Design review of a minibinder against a bacterial four helix bundle protein

Target sequence: MLKNYRELKVWQKSYKLCLDIYHATEGFPKEERYGLSQQIRRAAVSVPSNIAEGYGRRTTQQYIHALYLAYGSLCELETQLMLCHDLKYLESIKHKNLHMSLKETERMLKAPIKSLEALEKSRSS

Starting binder sequence: MLEELIEKLKKEGHGDEGEANAQVLYDVKEKDPADAKRLVNKIPESDYSPMEDIIIKALLKELNQ

The two are predicted to dock like this:
């Protein structure tokens, strides 16, 4: 049985993605240290952080809200990752691997959101 | 059980997406079984995706024990 948020597959995947973003940005130009490097790392950290927060919430509605915040951070991260690629800060293979990991995390996050929203919808009618 | 549910989702091709969904919905069931029971009983079976069909039916079976 689930004992804490670290057992959640979606949390594990998002945490791995966050580590990968930190490693991928180590070689960015030093001019981006307080720019794009900082921004993308913050977005990457927010994803697993919001998932963990949602796990700790008492109500289904609060859980959904936290998962939506995580999803919003993931969209922000995707935009920033595309920018990193277009600015040539990432090699094509590294960008491809990060993008695949991001899309896997996205699918794993959207599925429970969709299911829980269906439940909330039936409740309100 | 959650482990059996996850194994079935993998066999049916739903993999990590299925596991993630099952874990979150199972967590909701564990925290508020009455709310989970009400919710699974109110969703029309015709609205289930193939993945949701597996998960919701497993949850309903455990809630009725």
């Amino acid at each position: 049985m689930l004992k804490n948020y670290r057992e959640l597959k979606v949390w594990q995947k998002s945490y791995k993605l966050c580590l990968d973003i930190y490693h991928a940005t180590e070689g960015f130009p030093k001019e981006e240290r307080y720019g794009l490097s900082q921004q993308i790392r913050r977005a990457a950290v927010s994803v697993p952080s919001n998932i963990a927060e949602g796990y700790g919430r008492r109500t289904t509605q609060q859980y959904i809200h936290a998962l939506y915040l995580a999803y919003g951070s993931l969209c922000e991260l995707e935009t920033q990752l595309m920018l990193c690629h277009d600015l040539k800060y990432l090699e094509s293979i590294k960008h491809k691997n990060l993008h695949m990991s991001l899309k896997e995390t996205e699918r794993m996050l959207k599925a429970p959101i969709k299911s829980l929203e269906a439940l909330e919808k039936s409740r309100s009618s | 059980m959650l482990e059996e549910l996850i194994e079935k989702l993998k066999k049916e091709g739903h993999g990590d997406e299925g596991e993630a969904n099952a874990q979150v919905l199972y967590d909701v069931k564990e925290k508020d079984p009455a709310d989970a029971k009400r919710l699974v009983n109110k969703i029309p079976e015709s609205d289930y995706s193939p993945m949701e069909d597996i998960i919701i039916k497993a949850l309903l079976k455990e809630l009725n024990q």

All structures and outcomes here are computed predictions of the binding interface, not measurements.

Design 1. The binder receives E3→L, Q23→K and L39→F. E3 only grazes target M1, Q23 rests on target L2 and L8 and hydrogen-bonds to the backbone of E7 and K9, and L39 lies against target L119 and R123. Predicted binding is far weaker, with no reliable pose, so the starting binder remains the incumbent, the best design so far. Lysine cannot both donate and accept hydrogen bonds as glutamine does, which is one possible cause.

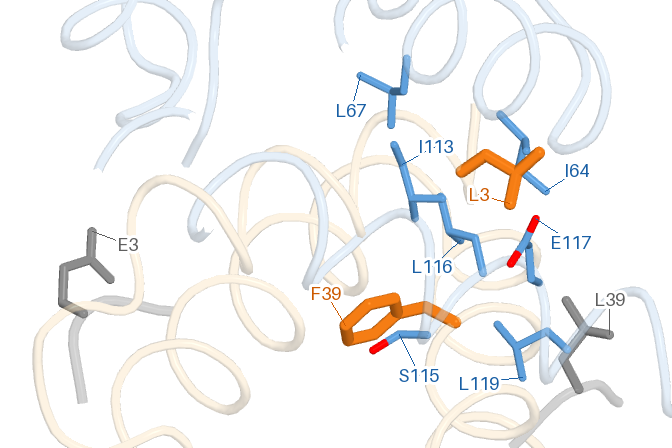
L39→F and E3→L laid onto the earlier pose near target L116 and L119, with old side chains gray, new ones orange and target residues blue. Here and below, any dashes link polar atoms that lie close in one sampled model; the text counts only contacts that most of the models share.

Design 2. This combines M1→L, E17→R, Q23→H and K31→R. Binder M1 brushes the target's first residue, E17 touches target R107 and A111, Q23 holds the E7 and K9 backbone, and K31 hydrogen-bonds to the target backbone at Y55. The set is predicted to impair binding severely, and the complex cannot be modelled with confidence. Arginine beside R107 may be repelled, and histidine may miss glutamine's bonds.

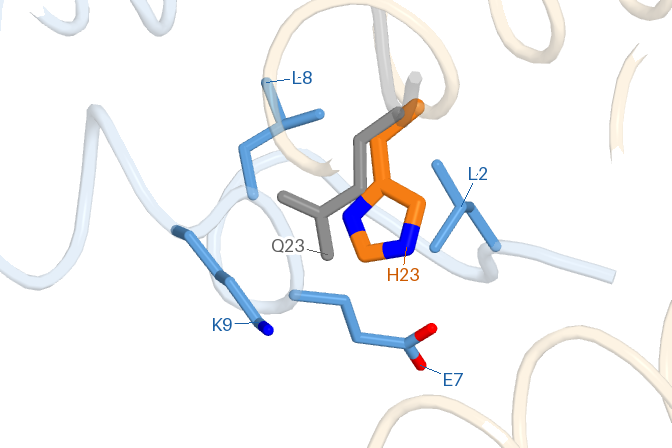
Q23→H beside target L2, E7, L8 and K9.

Design 3. The substitutions are D16→H, A20→F and D27→T. D16 forms a salt bridge with target K9 and, like A20, touches M108, while D27 contacts target Y55 and hydrogen-bonds to Y63. Predicted affinity decreases sharply, and no dependable pose emerges. Losing the salt bridge or forcing a ring into alanine's small space could each be responsible.

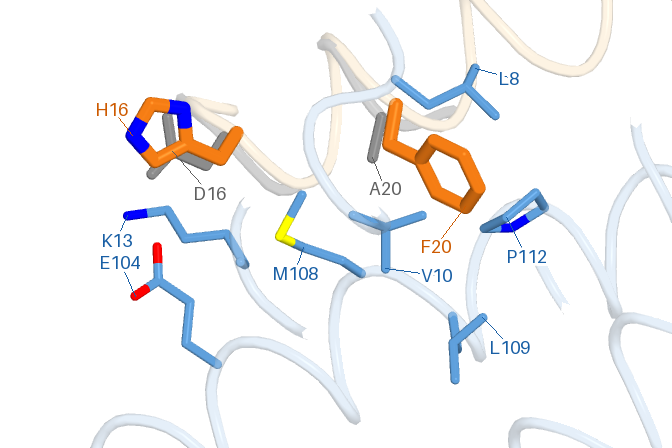
A20→F and D16→H near target V10, K13, E104 and M108.

Design 4. A20→Q, N21→Y and K31→E all fall on the binder's second helix. A20 sits against target M108, N21 touches A111 and P112 and hydrogen-bonds to S115, and K31 bonds to the Y55 backbone. This is a much poorer predicted binder, with uncertain placement. Glutamine may crowd M108, and glutamate cannot donate a hydrogen bond to a backbone carbonyl as lysine can.

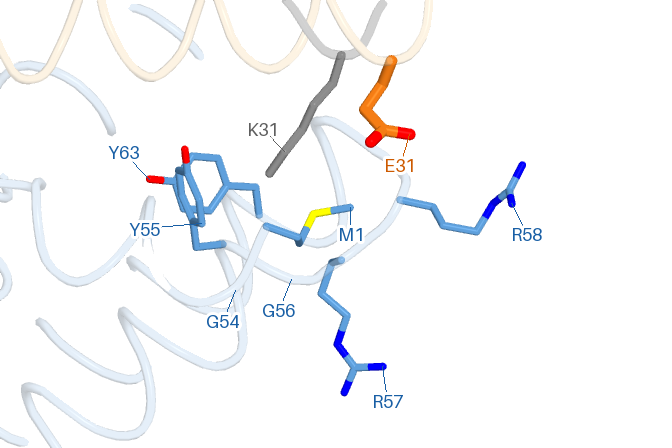
K31→E near target G54, Y55, R57 and R58.

Design 5. K11→R alters a first-helix residue that has no persistent contact with the target. The substitution is predicted to improve binding, and this design becomes the incumbent. R11 makes no steady contact either, so the contacts do not explain the gain.

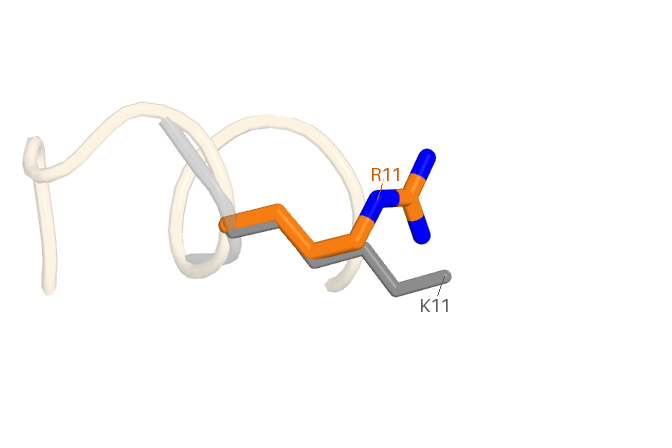
K11→R, with no target residue close enough to be drawn.

Design 6. E17→K, V24→F, L25→H and D27→I run along the second helix. E17 meets target R107 and A111, V24 nestles among Y63, P112 and L116, L25 covers S115 and L116, and D27 bonds to Y63. Together they are expected to hurt binding badly, and no trustworthy pose is found. Phenylalanine may overfill valine's site, isoleucine cannot keep the hydrogen bond, and lysine brings positive charge toward R107.

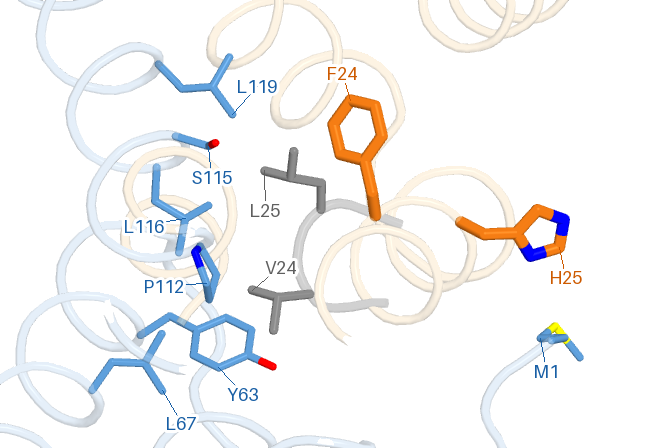
L25→H and V24→F laid onto the earlier pose near target Y63, P112, S115 and L116.

Design 7. V24→I adds one carbon to the side chain lying among target Y63, P112 and L116. Predicted binding is weaker, and the incumbent keeps valine. I24 reaches L67 but gives up L116, while binder L39 picks up target L119. The larger side chain seems to settle differently here, and the new contacts may not make up for L116.

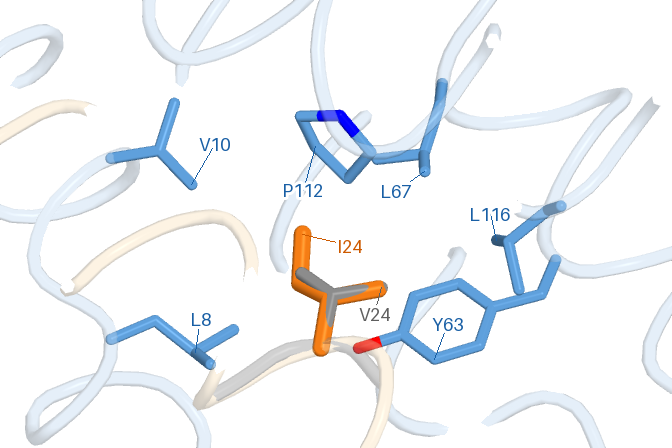
V24→I among target Y63, L67, P112 and L116.

Design 8. The binder takes N21→F, Q23→N and D27→E. The original residues hydrogen-bond to the target at S115, the E7 and K9 backbone, and Y63, respectively. Predicted affinity decreases greatly. All three replacements still touch their neighbours, but the bonds to S115, E7 and Y63 disappear, and binder V24 loses target L116. Phenylalanine has no polar group, asparagine is shorter and glutamate longer, so both chemistry and reach probably matter.

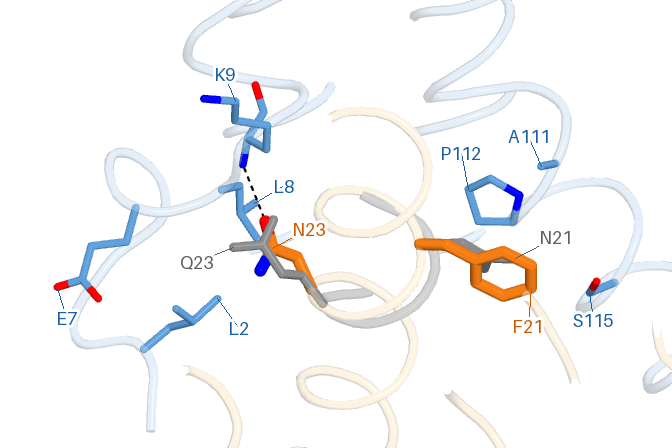
Q23→N and N21→F with target E7, K9, A111, P112 and S115.

Design 9. Next come Q23→Y, D27→W and L39→I. Q23 grips the target backbone at E7 and K9, D27 bonds to Y63, and L39 touches R123 and makes a backbone hydrogen bond to S122. The result is a far poorer predicted binder that cannot be placed reliably. Large aromatic rings likely fit badly where smaller polar groups had formed hydrogen bonds.

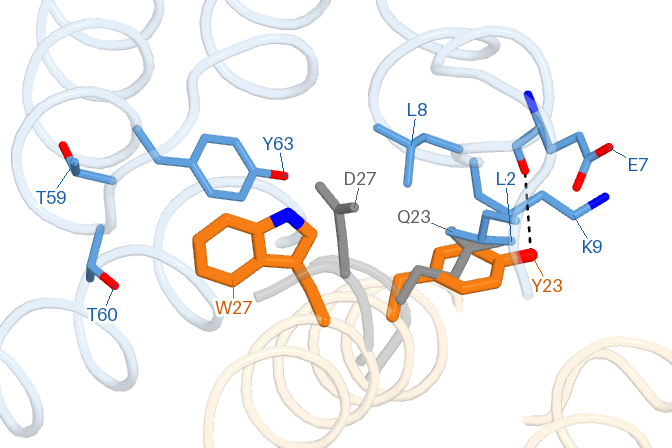
D27→W and Q23→Y near target L2, L8, T60 and Y63.

Design 10. V24→I, D27→N, L39→M and E52→Q arrive together. V24 contacts target Y63, P112 and L116, D27 contacts Y55 and Y63, L39 meets S122 and R123, and E52 pairs with K114 and bonds to S115. Predicted affinity increases, and all four pass into the new incumbent. I24 now reaches L67 while keeping L116, N27 preserves the Y63 hydrogen bond, and M39 adds L119. Q52 gives up the salt bridge but keeps the S115 bond, and binder V28 loses L116. Broader hydrophobic packing may explain the gain, though no substitution can be credited alone. Given design 7, isoleucine's value appears to depend on its surroundings.

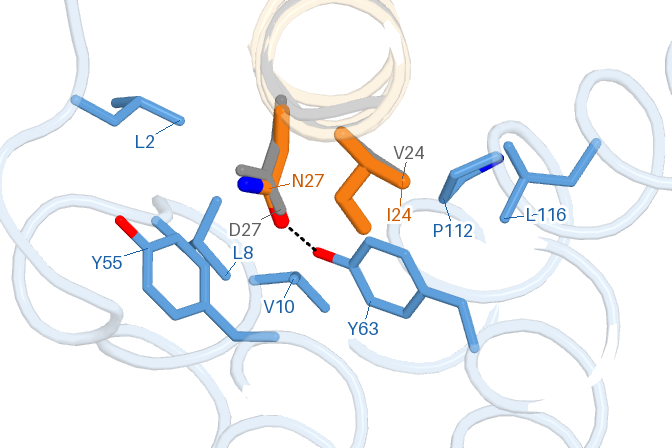
V24→I and D27→N with target Y55, Y63, P112 and L116.

Design 11. This tries A20→L, V28→M, M39→K and Q52→L. A20 touches target M108, V28 touches Y63, M39 spans L119 and R123, and Q52 hydrogen-bonds to S115. The combination is predicted to impair binding heavily, leaving the pose unresolved. Possible causes include excess bulk at position 20, a positive charge beside R123 and loss of a bond to S115.

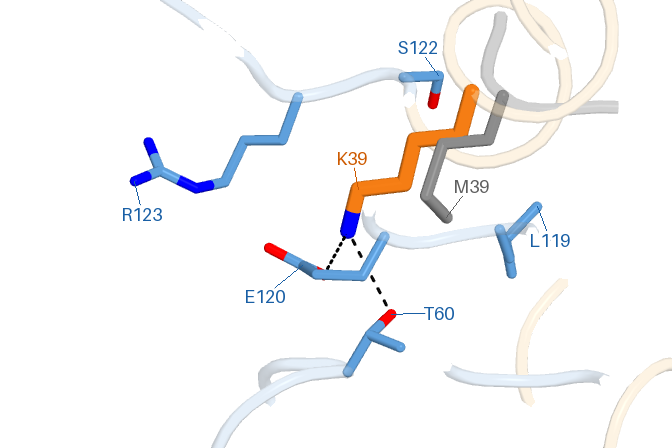
M39→K near target L119, E120, S122 and R123.

Design 12. I24→M puts a longer, unbranched side chain in place of the one touching target Y63, L67, P112 and L116. It is expected to hurt binding, and isoleucine stays. M24 extends to V10 but leaves L116, and binder N21 loses target A111. As in design 7, reaching farther seems a poor trade for contact with L116.

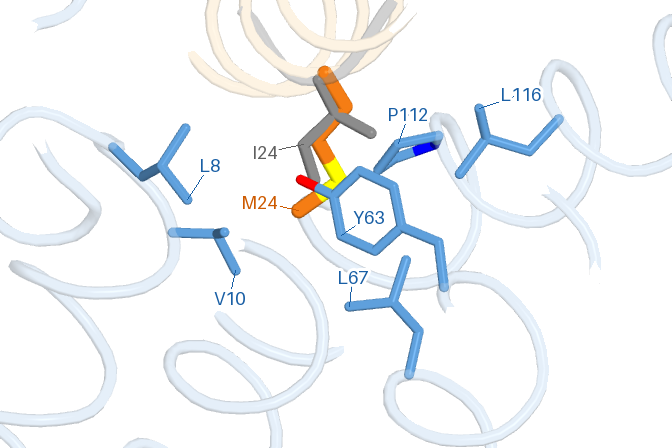
I24→M among target V10, Y63, L67, P112 and L116.

Design 13. The substitutions are E17→Q, N21→Y, E30→Q and K31→R. E17 touches target R107, N21 meets A111, P112 and S115, E30 rests on target M1, and K31 bonds to the backbone of G54, Y55 and R57. Predicted binding is weaker, so none is kept. Q17 gains backbone bonds at E104 and M108, Y21 retains asparagine's contacts, Q30 loosens from M1, and R31 adds R58 and Y63. However, binder I24 and L25 both lose target L116, and L25 also loses S115. That central packing may be worth more than the additions around it.

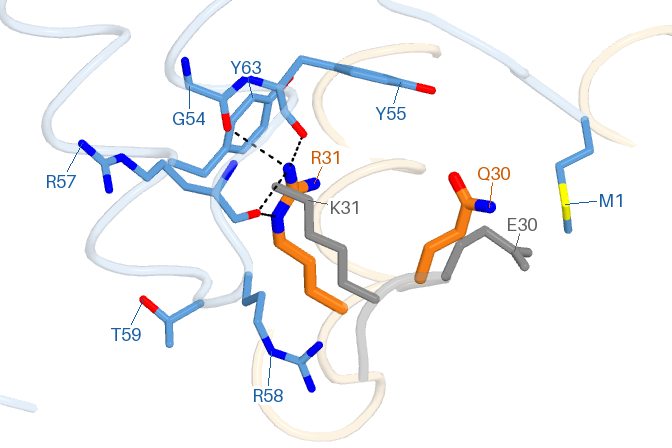
K31→R and E30→Q near target M1, G54, Y55, R57, R58 and Y63.

Design 14. L2→H, Q23→E and M39→E are made together. Binder L2 and Q23 both touch the target's L2, Q23 also bonds to the E7 and K9 backbone, and M39 covers L119 and R123. Predicted affinity decreases steeply, and the model settles on no credible pose. Glutamate has glutamine's shape but lacks its hydrogen-bond donor, and the other two changes put polar groups against leucines.

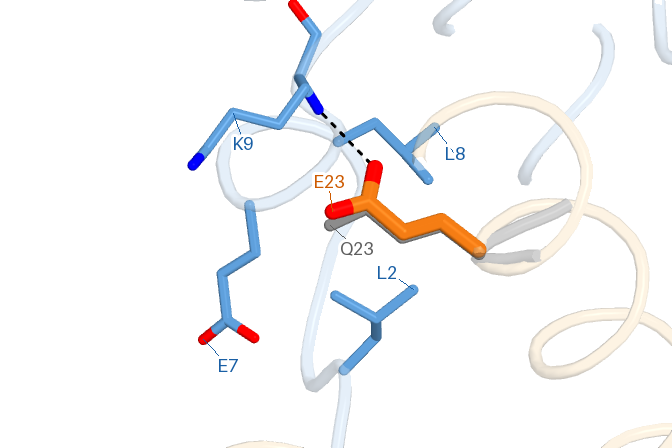
Q23→E beside target L2, E7, L8 and K9.

Design 15. This carries N27→H, M39→L, V40→M and K42→R. N27 bonds to target Y63 beside Y55, M39 covers L119 and R123, V40 grazes L119, and K42 touches S122. It is a much poorer predicted binder, without a dependable pose. Leucine at 39 was tolerated in earlier incumbents, so a histidine ring crowding the two tyrosines is a plausible, though unisolated, cause.

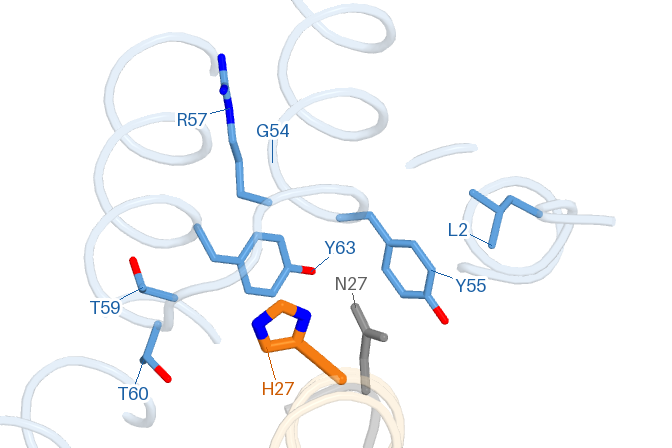
N27→H near target Y55, T60 and Y63.

Design 16. L2→E, E17→D and E30→D replace binder residues that touch target L2, R107 and M1, respectively. Predicted binding is far weaker, and the binder's position becomes uncertain. A charge against leucine may be unfavorable, and the shorter aspartates may fall short of their partners.

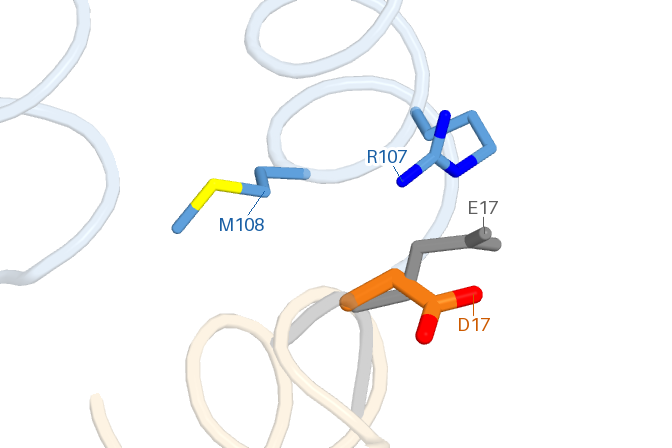
E17→D beside target R107 and M108.

Design 17. K29→A joins V40→M and K42→R. K29 has no lasting target contact, V40 only skims L119, and K42 rests on S122. The trio is predicted to improve binding and is carried forward. A29 stays clear of the target, M40 settles against L119, and R42 adds a hydrogen bond to the R123 backbone. Binder Y26 also gains target M1 and L2, although L25 loses L116. The longer side chains probably secure the target's C-terminal end, and their presence here further suggests that the trouble in design 15 lay at position 27 or 39.

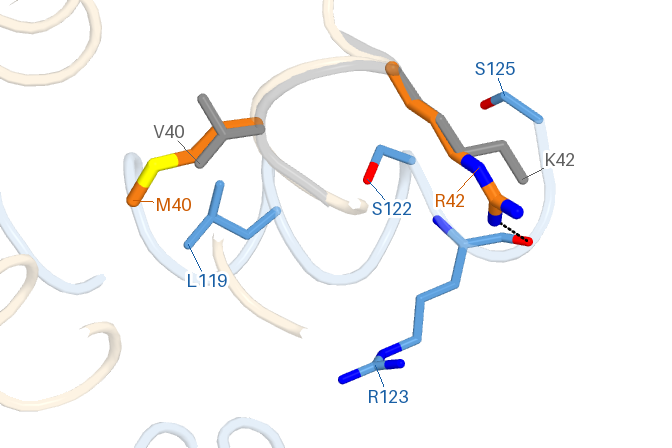
K42→R and V40→M with target L119, S122 and R123.

Design 18. The changes are E19→K, L25→W, V28→I and M39→G. E19 touches target K9, L25 touches S115 and L119, V28 touches Y63, and M39 covers L119 and R123. They are expected to hurt binding greatly, and the incumbent stands. W25 and I28 both reach L116, but binder I24 loses it, and G39 retains only the backbone bond to S122. K19 lies against the like-charged K9, and binder D16 switches its salt bridge from K13 to K9. Repulsion and the missing methionine packing may outweigh the added contacts.

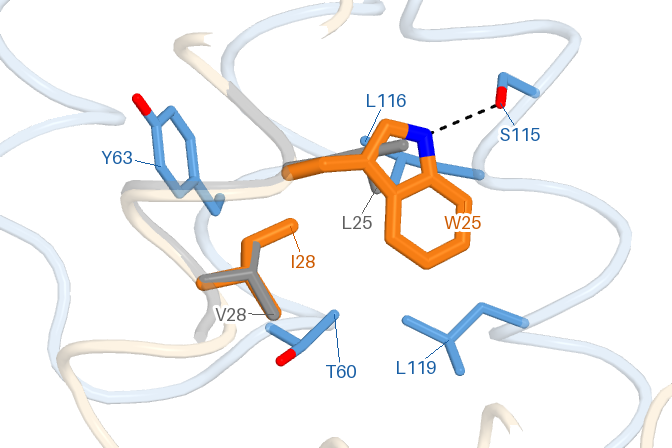
V28→I and L25→W near target T60, Y63, S115, L116 and L119.

Design 17 is the best overall and a far better predicted binder than the start, with a confidently modelled interface. It carries K11→R, V24→I, D27→N, K29→A, L39→M, V40→M, K42→R and E52→Q.

Final binder sequence: MLEELIEKLKREGHGDEGEANAQILYNVAEKDPADAKRMMNRIPESDYSPMQDIIIKALLKELNQ

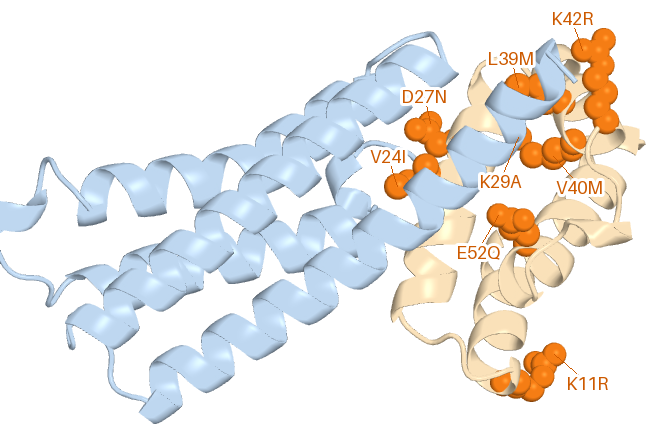
The final complex, with the target pale blue, the binder pale orange and side chains that differ from the start as orange spheres.

The predictions favor an interface centered on the binder's second helix. Position 24 suits a compact, branched hydrophobic residue that meets target Y63 and P112 while holding L116, and every posed design that loses this L116 contact fares worse. Around it, the favored binder residues are a small alanine at 20 against M108, glutamine at 23 for the E7 and K9 backbone, and aspartate or asparagine at 27 for Y63. Amides at 21 and 52 bond to S115, and lysine at 31 holds the target loop around Y55.

On the third helix, the predictions favor methionines at 39 and 40 against target L119 and arginine at 42 reaching the R123 backbone. Acidic binder residues at 16, 17, 19 and 35 suit the target's positive K9, K13, R107 and R123.

The models argue against enlarging position 20, replacing Q23, putting rings at 27, placing positive charge at 17 or 19, and giving 39 a charge or no side chain. These warnings come from combined substitutions, so each is an inference. Added contacts alone are not expected to help when they cost the central packing or its surrounding hydrogen bonds.